# Editing a minibinder against a D-xylose-binding protein

The starting design is a 63-residue minibinder whose two helices lie against the D-xylose-binding periplasmic protein of Pseudomonadota.

Target: MSYDRLILNADIDAYISFDNEKVGEMQASGVLQAAPKGNYFLLGGAPTDNNAKILREGQMKVLQPAIDKGDIKIVGQQWVKEWNPTEALSIVENALTRNNNKIDGIVASNDATAGGAIQALAAQKLAGKVPISGQDADLAAVKRVIDGTQTMTVYKPLKLIATEAAKLSVQLARNEKPTFSSQYDNGSKKVDTILLTPTPLTKANIDLLEKDGFYTKAQIGGQ

Starting binder: QDDRDEERIFMRIFAIVLNMFFQSFNGPFTPKELVRVFEQFIIFFAVIKEEFREFRRDRRDRR

Here is the predicted structure of the unmutated complex.
Amino acid sequence: MSYDRLILNADIDAYISFDNEKVGEMQASGVLQAAPKGNYFLLGGAPTDNNAKILREGQMKVLQPAIDKGDIKIVGQQWVKEWNPTEALSIVENALTRNNNKIDGIVASNDATAGGAIQALAAQKLAGKVPISGQDADLAAVKRVIDGTQTMTVYKPLKLIATEAAKLSVQLARNEKPTFSSQYDNGSKKVDTILLTPTPLTKANIDLLEKDGFYTKAQIGGQ
Amino acid sequence: QDDRDEERIFMRIFAIVLNMFFQSFNGPFTPKELVRVFEQFIIFFAVIKEEFREFRRDRRDRR
């Protein structure tokens, strides 16, 4: 059984994770709604992380129609080694320089890389002016969504995946057949998979994190 | 016999969760990451305990 990250090149009987393709769709949709036309930069995840590739697939499902219509243009894309925010900072600094700061949207694959990108934008007085996505609902990213420097993040409730993974483990131990929703190829076989639906968060619904008890009002900064 | 079947199923659950834990939650960890791992472990036990209790009830009801 694999949990969150798909174990590659092994004979495993089940996988459970959030639907990372839907996360990618949510990220691209959030940026596209805020910047329906212009130059886009794609800030990917770690090239060694299968989830980063699935996120890109979901992002392109949303972006491709707008590209085909000529509404947006992908002016660059780059994977971020180890999801490293310092690498993301350098990548976006270079992208801004190459494009004379003419970047209208950034599709970032998580909150850590979004943080690095926003630091690069801030240095050019573009933070809050260039829509940018994220994922994980990290506390720093939640604060950026509230203050308007980050457009959105994706909330993946820890209680939900842990609960469903525990139920799955019991079913497998009892030789029961779980209801799987998908299959993912891990390099060894197509692995039966349960995909959980995540929640996109913007400034409009960010209070869900407090309501769910994921953060306290004080942690979010009440102000 | 029934006690032995229950122990076997419990040990299989434990083996599955232990294997998943070491493959999915590998270090190094920050203190914050350790808290998140511990919270997930608590949730796993609580759910497994409830599912195993329902399993015992179902077997008793079939007799």

The binder covers a largely nonpolar helical face of the target, from Leu158 to Ala173, and the neighbouring loop around Met1 and Tyr3. All structures and binding effects here are computed, not measured, and may be mistaken.

Each variant is compared with the template, the best design so far. Edited positions belong to the binder, and the residues they touch belong to the target.

## Glutamate in place of Ile13, asparagine in place of Ser24, leucine in place of Phe44 and Phe55

What happens when Ile13 (against Val170 and Ala173), Ser24 (hydrogen-bonded to Tyr3's backbone), Phe44 (against Tyr3, Ala162, Ala165 and Ala166) and Phe55 (against Arg174) change together?

Result: The variant is predicted to destabilize the complex, and no reliable pose emerges. A charge on a nonpolar patch may be costly, but no edit is isolated.

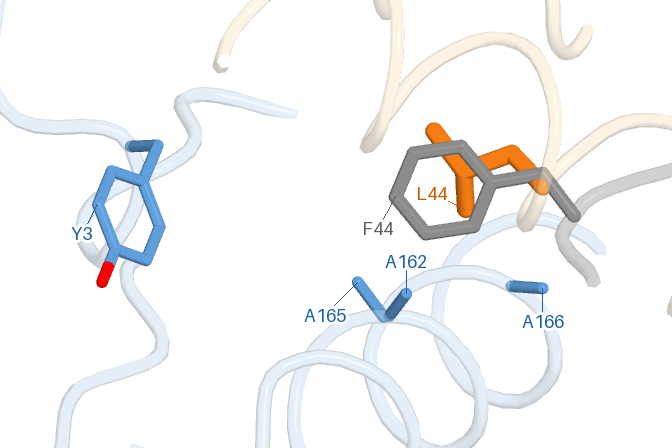
Leucine in place of Phe44 near target Tyr3, Ala162, Ala165 and Ala166, with the old side chain gray, the new orange and target residues blue. These views use one predicted model apiece and draw its polar contacts as dashes; only those that persist from model to model count as bonds in the text.

## Valine in place of Ile43, leucine in place of Phe44

Ile43 rests on target Lys159, Ala162 and Thr163, while Phe44 bridges Tyr3 and the helix. How do smaller side chains fare?

Result: The modelled interaction gets weaker, with no dependable placement. Shrinking both neighbours may loosen the packing around Ala162.

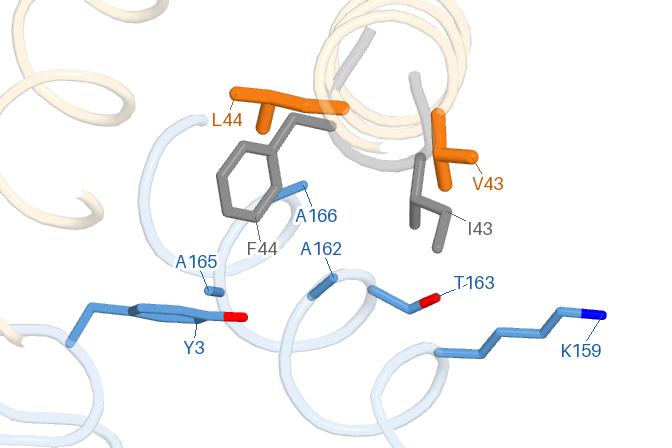
Valine in place of Ile43 and leucine in place of Phe44, overlaid on the earlier pose near target Tyr3, Ala162 and Thr163.

## Leucine in place of Val47, phenylalanine in place of Ile48, alanine in place of Phe55

Val47 meets target Thr163, Ala166 and Lys167, Ile48 meets Val170, and Phe55 meets Arg174. What does redistributing their bulk do?

Result: These edits are predicted to destabilize the complex, leaving the pose uncertain. The enlarged side chains may crowd the target helix.

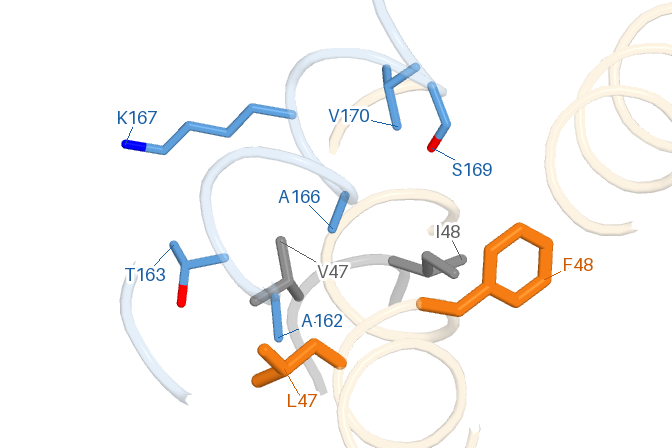
Leucine in place of Val47 and phenylalanine in place of Ile48, near target Ala166 and Val170.

## Serine in place of Met20

Met20 lies against target Met1 and Tyr3. What follows when it becomes small and polar?

Result: The modelled interaction gets weaker, and the binder finds no clear position. This template probably relies on methionine's nonpolar contact.

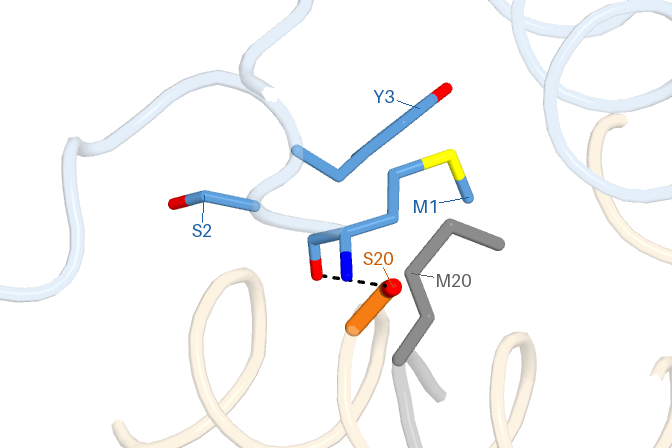
Serine in place of Met20, near target Met1, Ser2 and Tyr3.

## Alanine in place of Ile13, isoleucine in place of Phe44, leucine in place of Ile48

Ile13 and Ile48 both touch target Val170, and Phe44 covers Tyr3 and nearby alanines. How does this nonpolar rearrangement compare?

Result: It is predicted to stabilize the complex and becomes the template. Ala13 keeps Val170, Ile44 touches Ala162 and Ala166, and Leu48 grazes Ala166, Ser169 and Val170. Binder Ser24 and Phe25 lose Tyr3. Less bulk may let the helices fit better, though no single edit can take the credit.

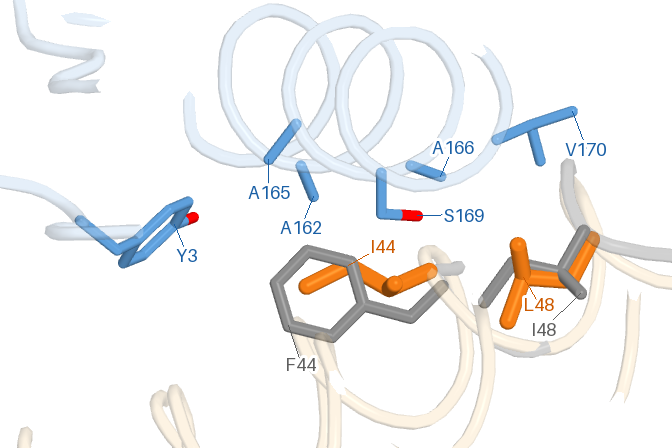
Isoleucine in place of Phe44 and leucine in place of Ile48, near target Ala162, Ala166 and Val170.

## Leucine in place of Glu51

Glu51 now rests on target Val170. What does removing its charge do?

Result: The modelled interaction gets stronger, and the edit is kept. Leu51 lies against Ala166 and Lys167, although binder Gln40 loses its hydrogen bond to Tyr3. Leucine probably suits alanine and lysine's hydrocarbon stem, without the cost of shielding a charge from water.

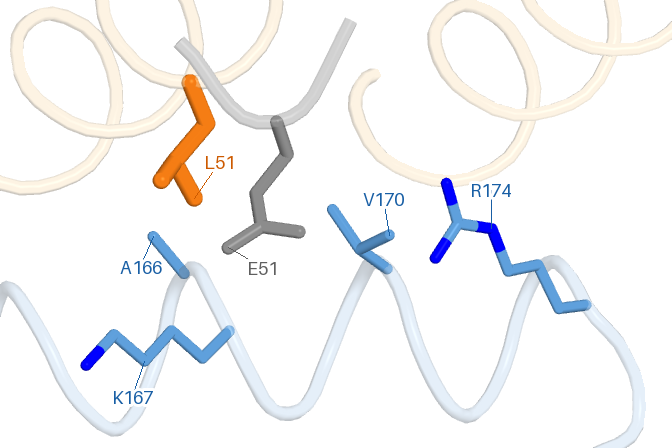
Leucine in place of Glu51, near target Ala166, Lys167, Val170 and Arg174.

## Tyrosine in place of Phe10, arginine in place of Gly27

Phe10 touches target Val170, while Gly27, in the binder's loop, has no lasting partner. Do polar groups matter here?

Result: The modelled interaction is essentially unchanged, and the template stays. Neither new residue holds a contact, suggesting that Phe10's contributes little.

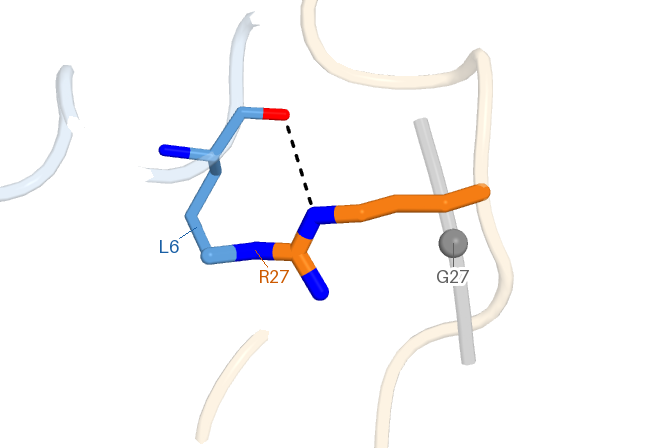
Arginine in place of Gly27, with target Leu6.

## Tryptophan in place of Phe10, isoleucine in place of Gln23, lysine in place of Glu33, leucine in place of Ile44

Phe10 meets target Val170, Gln23 meets Ile7, Glu33 forms a salt bridge with Arg5, and Ile44 now spans Tyr3 and the helix alanines. What do these edits bring?

Result: They are predicted to destabilize the complex. The binder shifts: Trp10 keeps Val170, but Ile23 and Lys33 lose their partners and Leu44 loses Tyr3. Reversing the charge opposite Arg5 plausibly contributes.

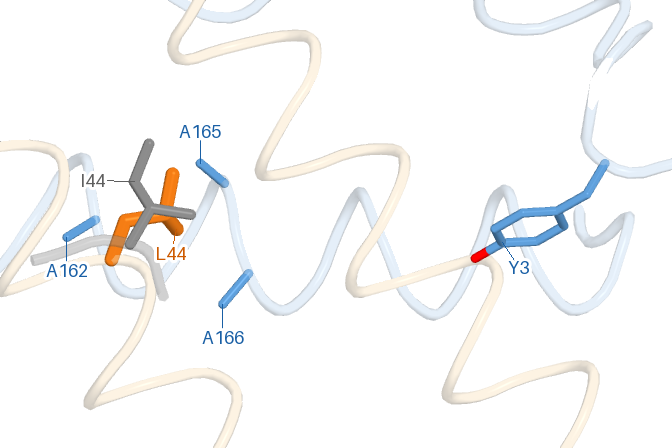
Leucine in place of Ile44, near target Tyr3, Ala162, Ala165 and Ala166.

## Aspartate in place of Glu6, tyrosine in place of Gln23, glutamate in place of Phe29, phenylalanine in place of Gln40

Glu6 pairs with target Arg174, Gln23 touches Ile7, and Phe29 touches Arg5. Gln40 meets Tyr3 and Leu158 and hydrogen-bonds to Asp4. How does the interface respond?

Result: The modelled interaction gets much weaker, with no trustworthy pose. The shorter acid may miss Arg174, and the new rings may crowd the target loop.

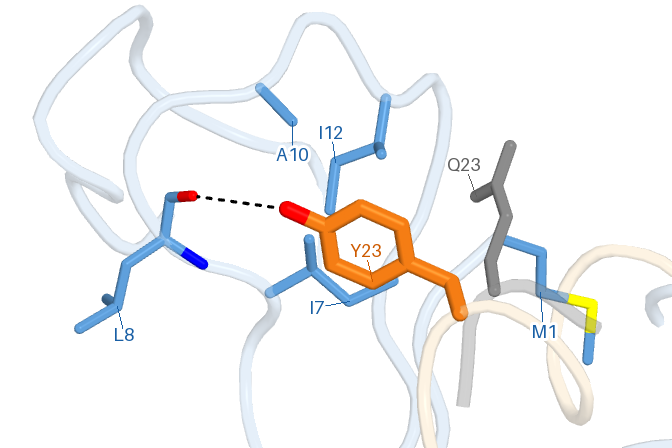
Tyrosine in place of Gln23, near target Met1, Ile7 and Leu8.

## Aspartate in place of Glu6, leucine in place of Glu33, methionine in place of Ile44, alanine in place of Leu48

The glutamates pair with target Arg174 and Arg5, Ile44 covers Tyr3 and the alanines, and Leu48 brushes the helix. What happens when all change?

Result: The variant is predicted to destabilize the complex greatly. The binder moves, both salt bridges vanish, and Met44 keeps only Tyr3 and Ala162. New contacts, including binder Lys32 with target Asp138, apparently cannot compensate.

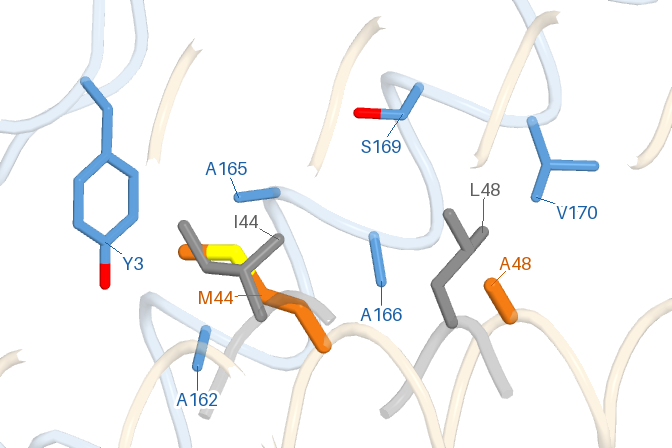
Methionine in place of Ile44 and alanine in place of Leu48, near target Tyr3, Ala162 and Ala166.

## Valine in place of Phe41, proline in place of Val47

Phe41 leans on target Tyr3, and Val47 on Thr163 and Ala166. How does this pair of edits fare?

Result: The modelled interaction gets far weaker, and the placement is unresolved. Proline lacks the backbone hydrogen-bond donor a helix needs and probably distorts the binder. Losing the ring beside Tyr3 may also hurt.

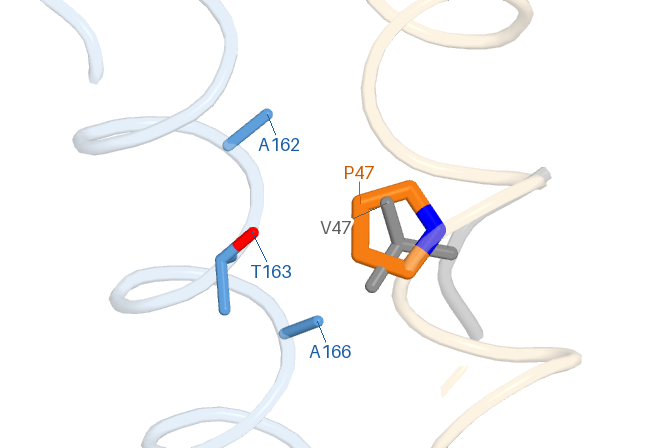
Proline in place of Val47, near target Ala162, Thr163 and Ala166.

## Serine in place of Met20, tyrosine in place of Phe41, leucine in place of Ile43, alanine in place of Val47

Met20 covers target Met1 through Tyr3, Phe41 touches Tyr3, Ile43 meets Leu158 and Ala162, and Val47 meets Thr163 and Ala166. What does this combination do?

Result: It is predicted to stabilize the complex and is carried forward. Ser20 hydrogen-bonds to Met1's backbone, Tyr41 keeps Tyr3, Leu43 keeps Leu158, and Ala47 meets Ala162. Alanine and leucine favor helices, which may help. Serine alone was unfavorable earlier, so either its surroundings matter or the other edits outweigh it.

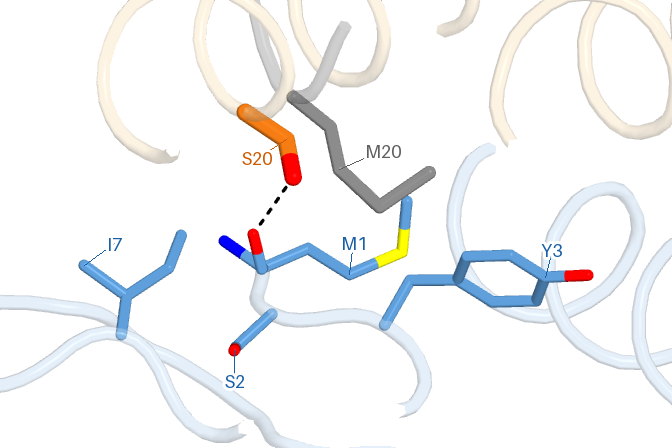
Serine in place of Met20, near target Met1, Ser2, Tyr3 and Ile7.

## Tyrosine in place of Ala13, threonine in place of Asn26, glycine in place of Ile44, serine in place of Leu48

Ala13 faces target Ser169 and Val170, Asn26 hydrogen-bonds to Leu8's backbone, Ile44 meets Tyr3, Ala162 and Ala165, and Leu48 meets Ala166. What comes of changing them?

Result: The modelled interaction gets much weaker, without a credible pose. Tyrosine may be too large, while glycine and serine remove nonpolar surface and may loosen the helix.

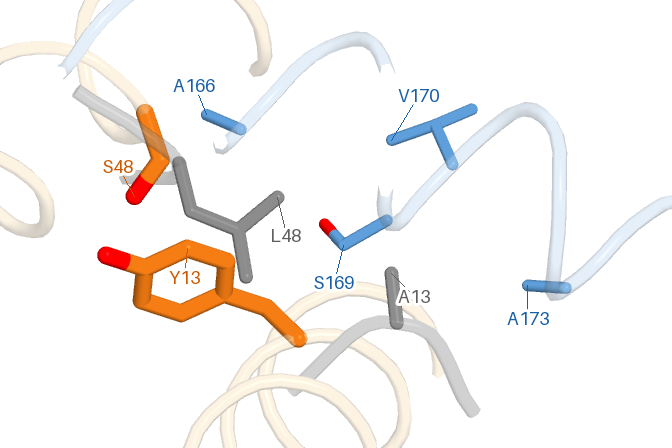
Tyrosine in place of Ala13 and serine in place of Leu48, overlaid on the earlier pose near target Ala166, Ser169 and Val170.

## Tyrosine in place of Ile16, leucine in place of Ser20, tryptophan in place of Leu48

Ile16 touches target Ser169, Leu172 and Ala173, Ser20 bonds to Met1, and Leu48 touches Ala166. How do larger side chains compare?

Result: They are predicted to destabilize the complex severely. Tyr16 loses Ser169, Trp48 hydrogen-bonds to it, and Leu20 moves to Leu6 and Leu8. The bulk probably forces the accompanying shift, in which binder Glu6 loses its salt bridge to Arg174.

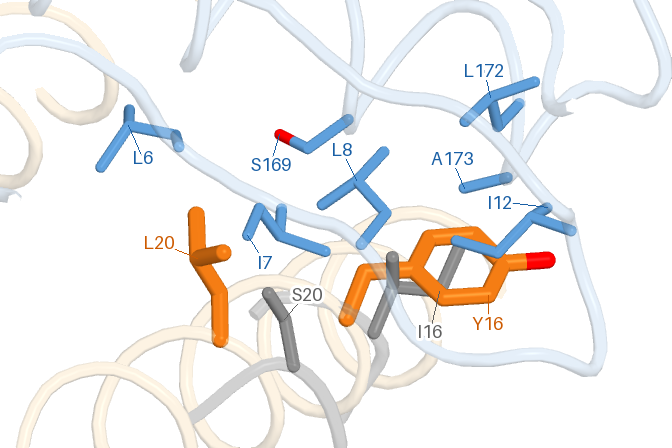
Tyrosine in place of Ile16 and leucine in place of Ser20, near target Leu6, Leu8, Leu172 and Ala173.

## Lysine in place of Ser24, phenylalanine in place of Leu43, asparagine in place of Ile44

Ser24 skims target Ile7, Leu43 rests on Leu158, and Ile44 sits among Tyr3, Ala162 and Ala165. What is the effect?

Result: The modelled interaction gets far weaker. In a shifted pose, Lys24 grazes the target loop and Phe43 adds Lys159, but binder Ser20 and Glu33 lose Met1 and Arg5. Asn44 hydrogen-bonds to Ala166's backbone, probably a poor trade for nonpolar packing.

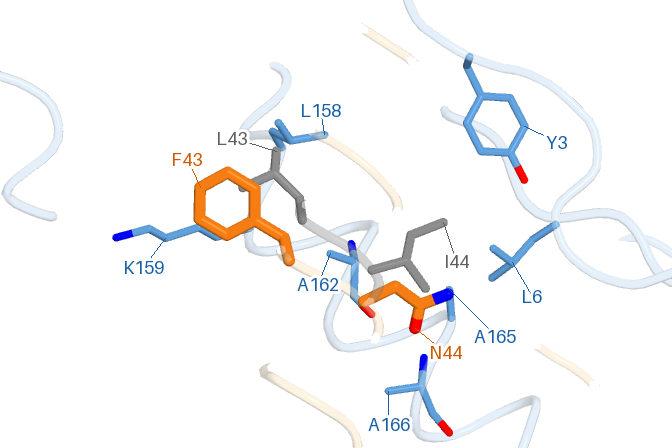
Phenylalanine in place of Leu43 and asparagine in place of Ile44, near target Tyr3, Leu158 and Ala166.

## Arginine in place of Ala15, leucine in place of Gln40

Ala15 has no regular partner, while Gln40 touches target Tyr3 and hydrogen-bonds to Asp4. What do these edits do?

Result: They are predicted to stabilize the complex, giving a new template. Leu40 lies against Tyr3 and Asp4, and its backbone hydrogen-bonds to Tyr3. Arg15 makes no lasting contact, so leucine beside the aromatic ring is the likelier cause, though it is not tested alone.

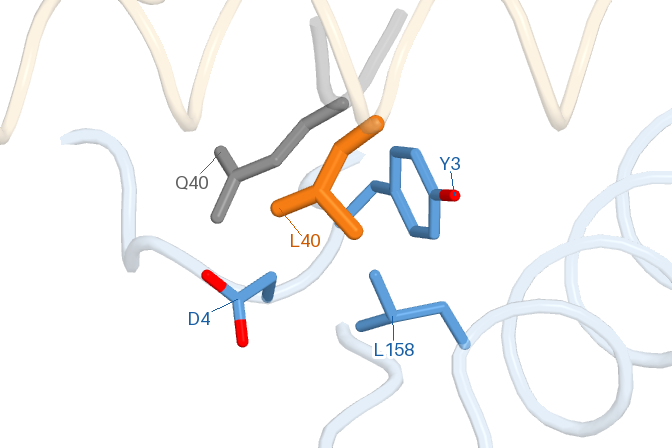
Leucine in place of Gln40, near target Tyr3, Asp4 and Leu158.

## Valine in place of Ile9, glutamate in place of Leu40

Ile9 touches target Ala173 and Arg174, and Leu40 covers Tyr3 and Asp4. How does this variant compare?

Result: The modelled interaction gets weaker. Val9 loses Ala173, and Glu40 keeps Tyr3 but sits close to Asp4, where like charges probably repel.

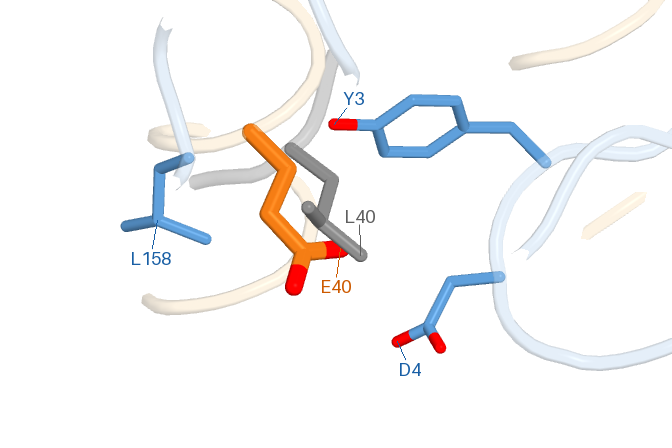
Glutamate in place of Leu40, near target Tyr3, Asp4 and Leu158.

## The resulting design

The best design carries Ala13, Arg15, Ser20, Leu40, Tyr41, Leu43, Ile44, Ala47, Leu48 and Leu51. Its modelled interaction is far stronger than the starting design's, and its interface is predicted with confidence.

Final binder: QDDRDEERIFMRAFRIVLNSFFQSFNGPFTPKELVRVFELYILIFAALKELFREFRRDRRDRR

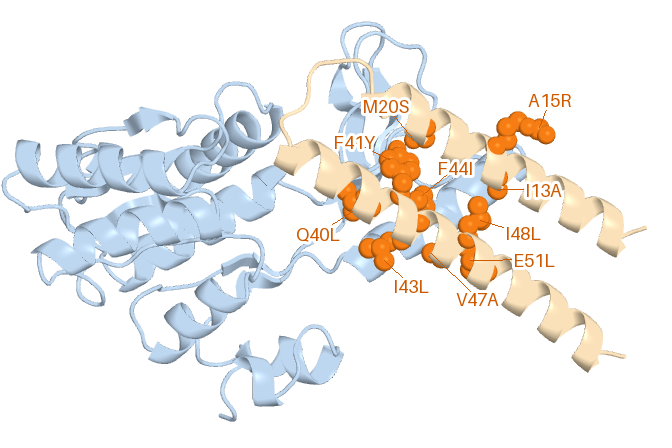
The final complex, with the target pale blue, the binder pale orange and side chains that differ from the start as orange spheres.

## What this target wants

Against the target helix, the predictions favor compact nonpolar side chains: alanine at binder positions 13 and 47, isoleucine at 9, 16 and 44, and leucine at 43, 48 and 51. Only Leu51's benefit is isolated. Beside target Tyr3, they favor Leu40 and an aromatic ring at 41.

Around this core, the favored design pairs binder Glu6, Glu33 and Arg36 with target Arg174, Arg5 and Asp4, respectively. Binder Arg12, Ser20 and Asn26 hydrogen-bond to the target backbone, though Ser20 succeeds only alongside other edits.

The predictions argue against large rings at 13, 16 and 48, a polar residue or glycine at 44, proline within the helix, an acid beside target Asp4, and edits that break the outer salt bridges.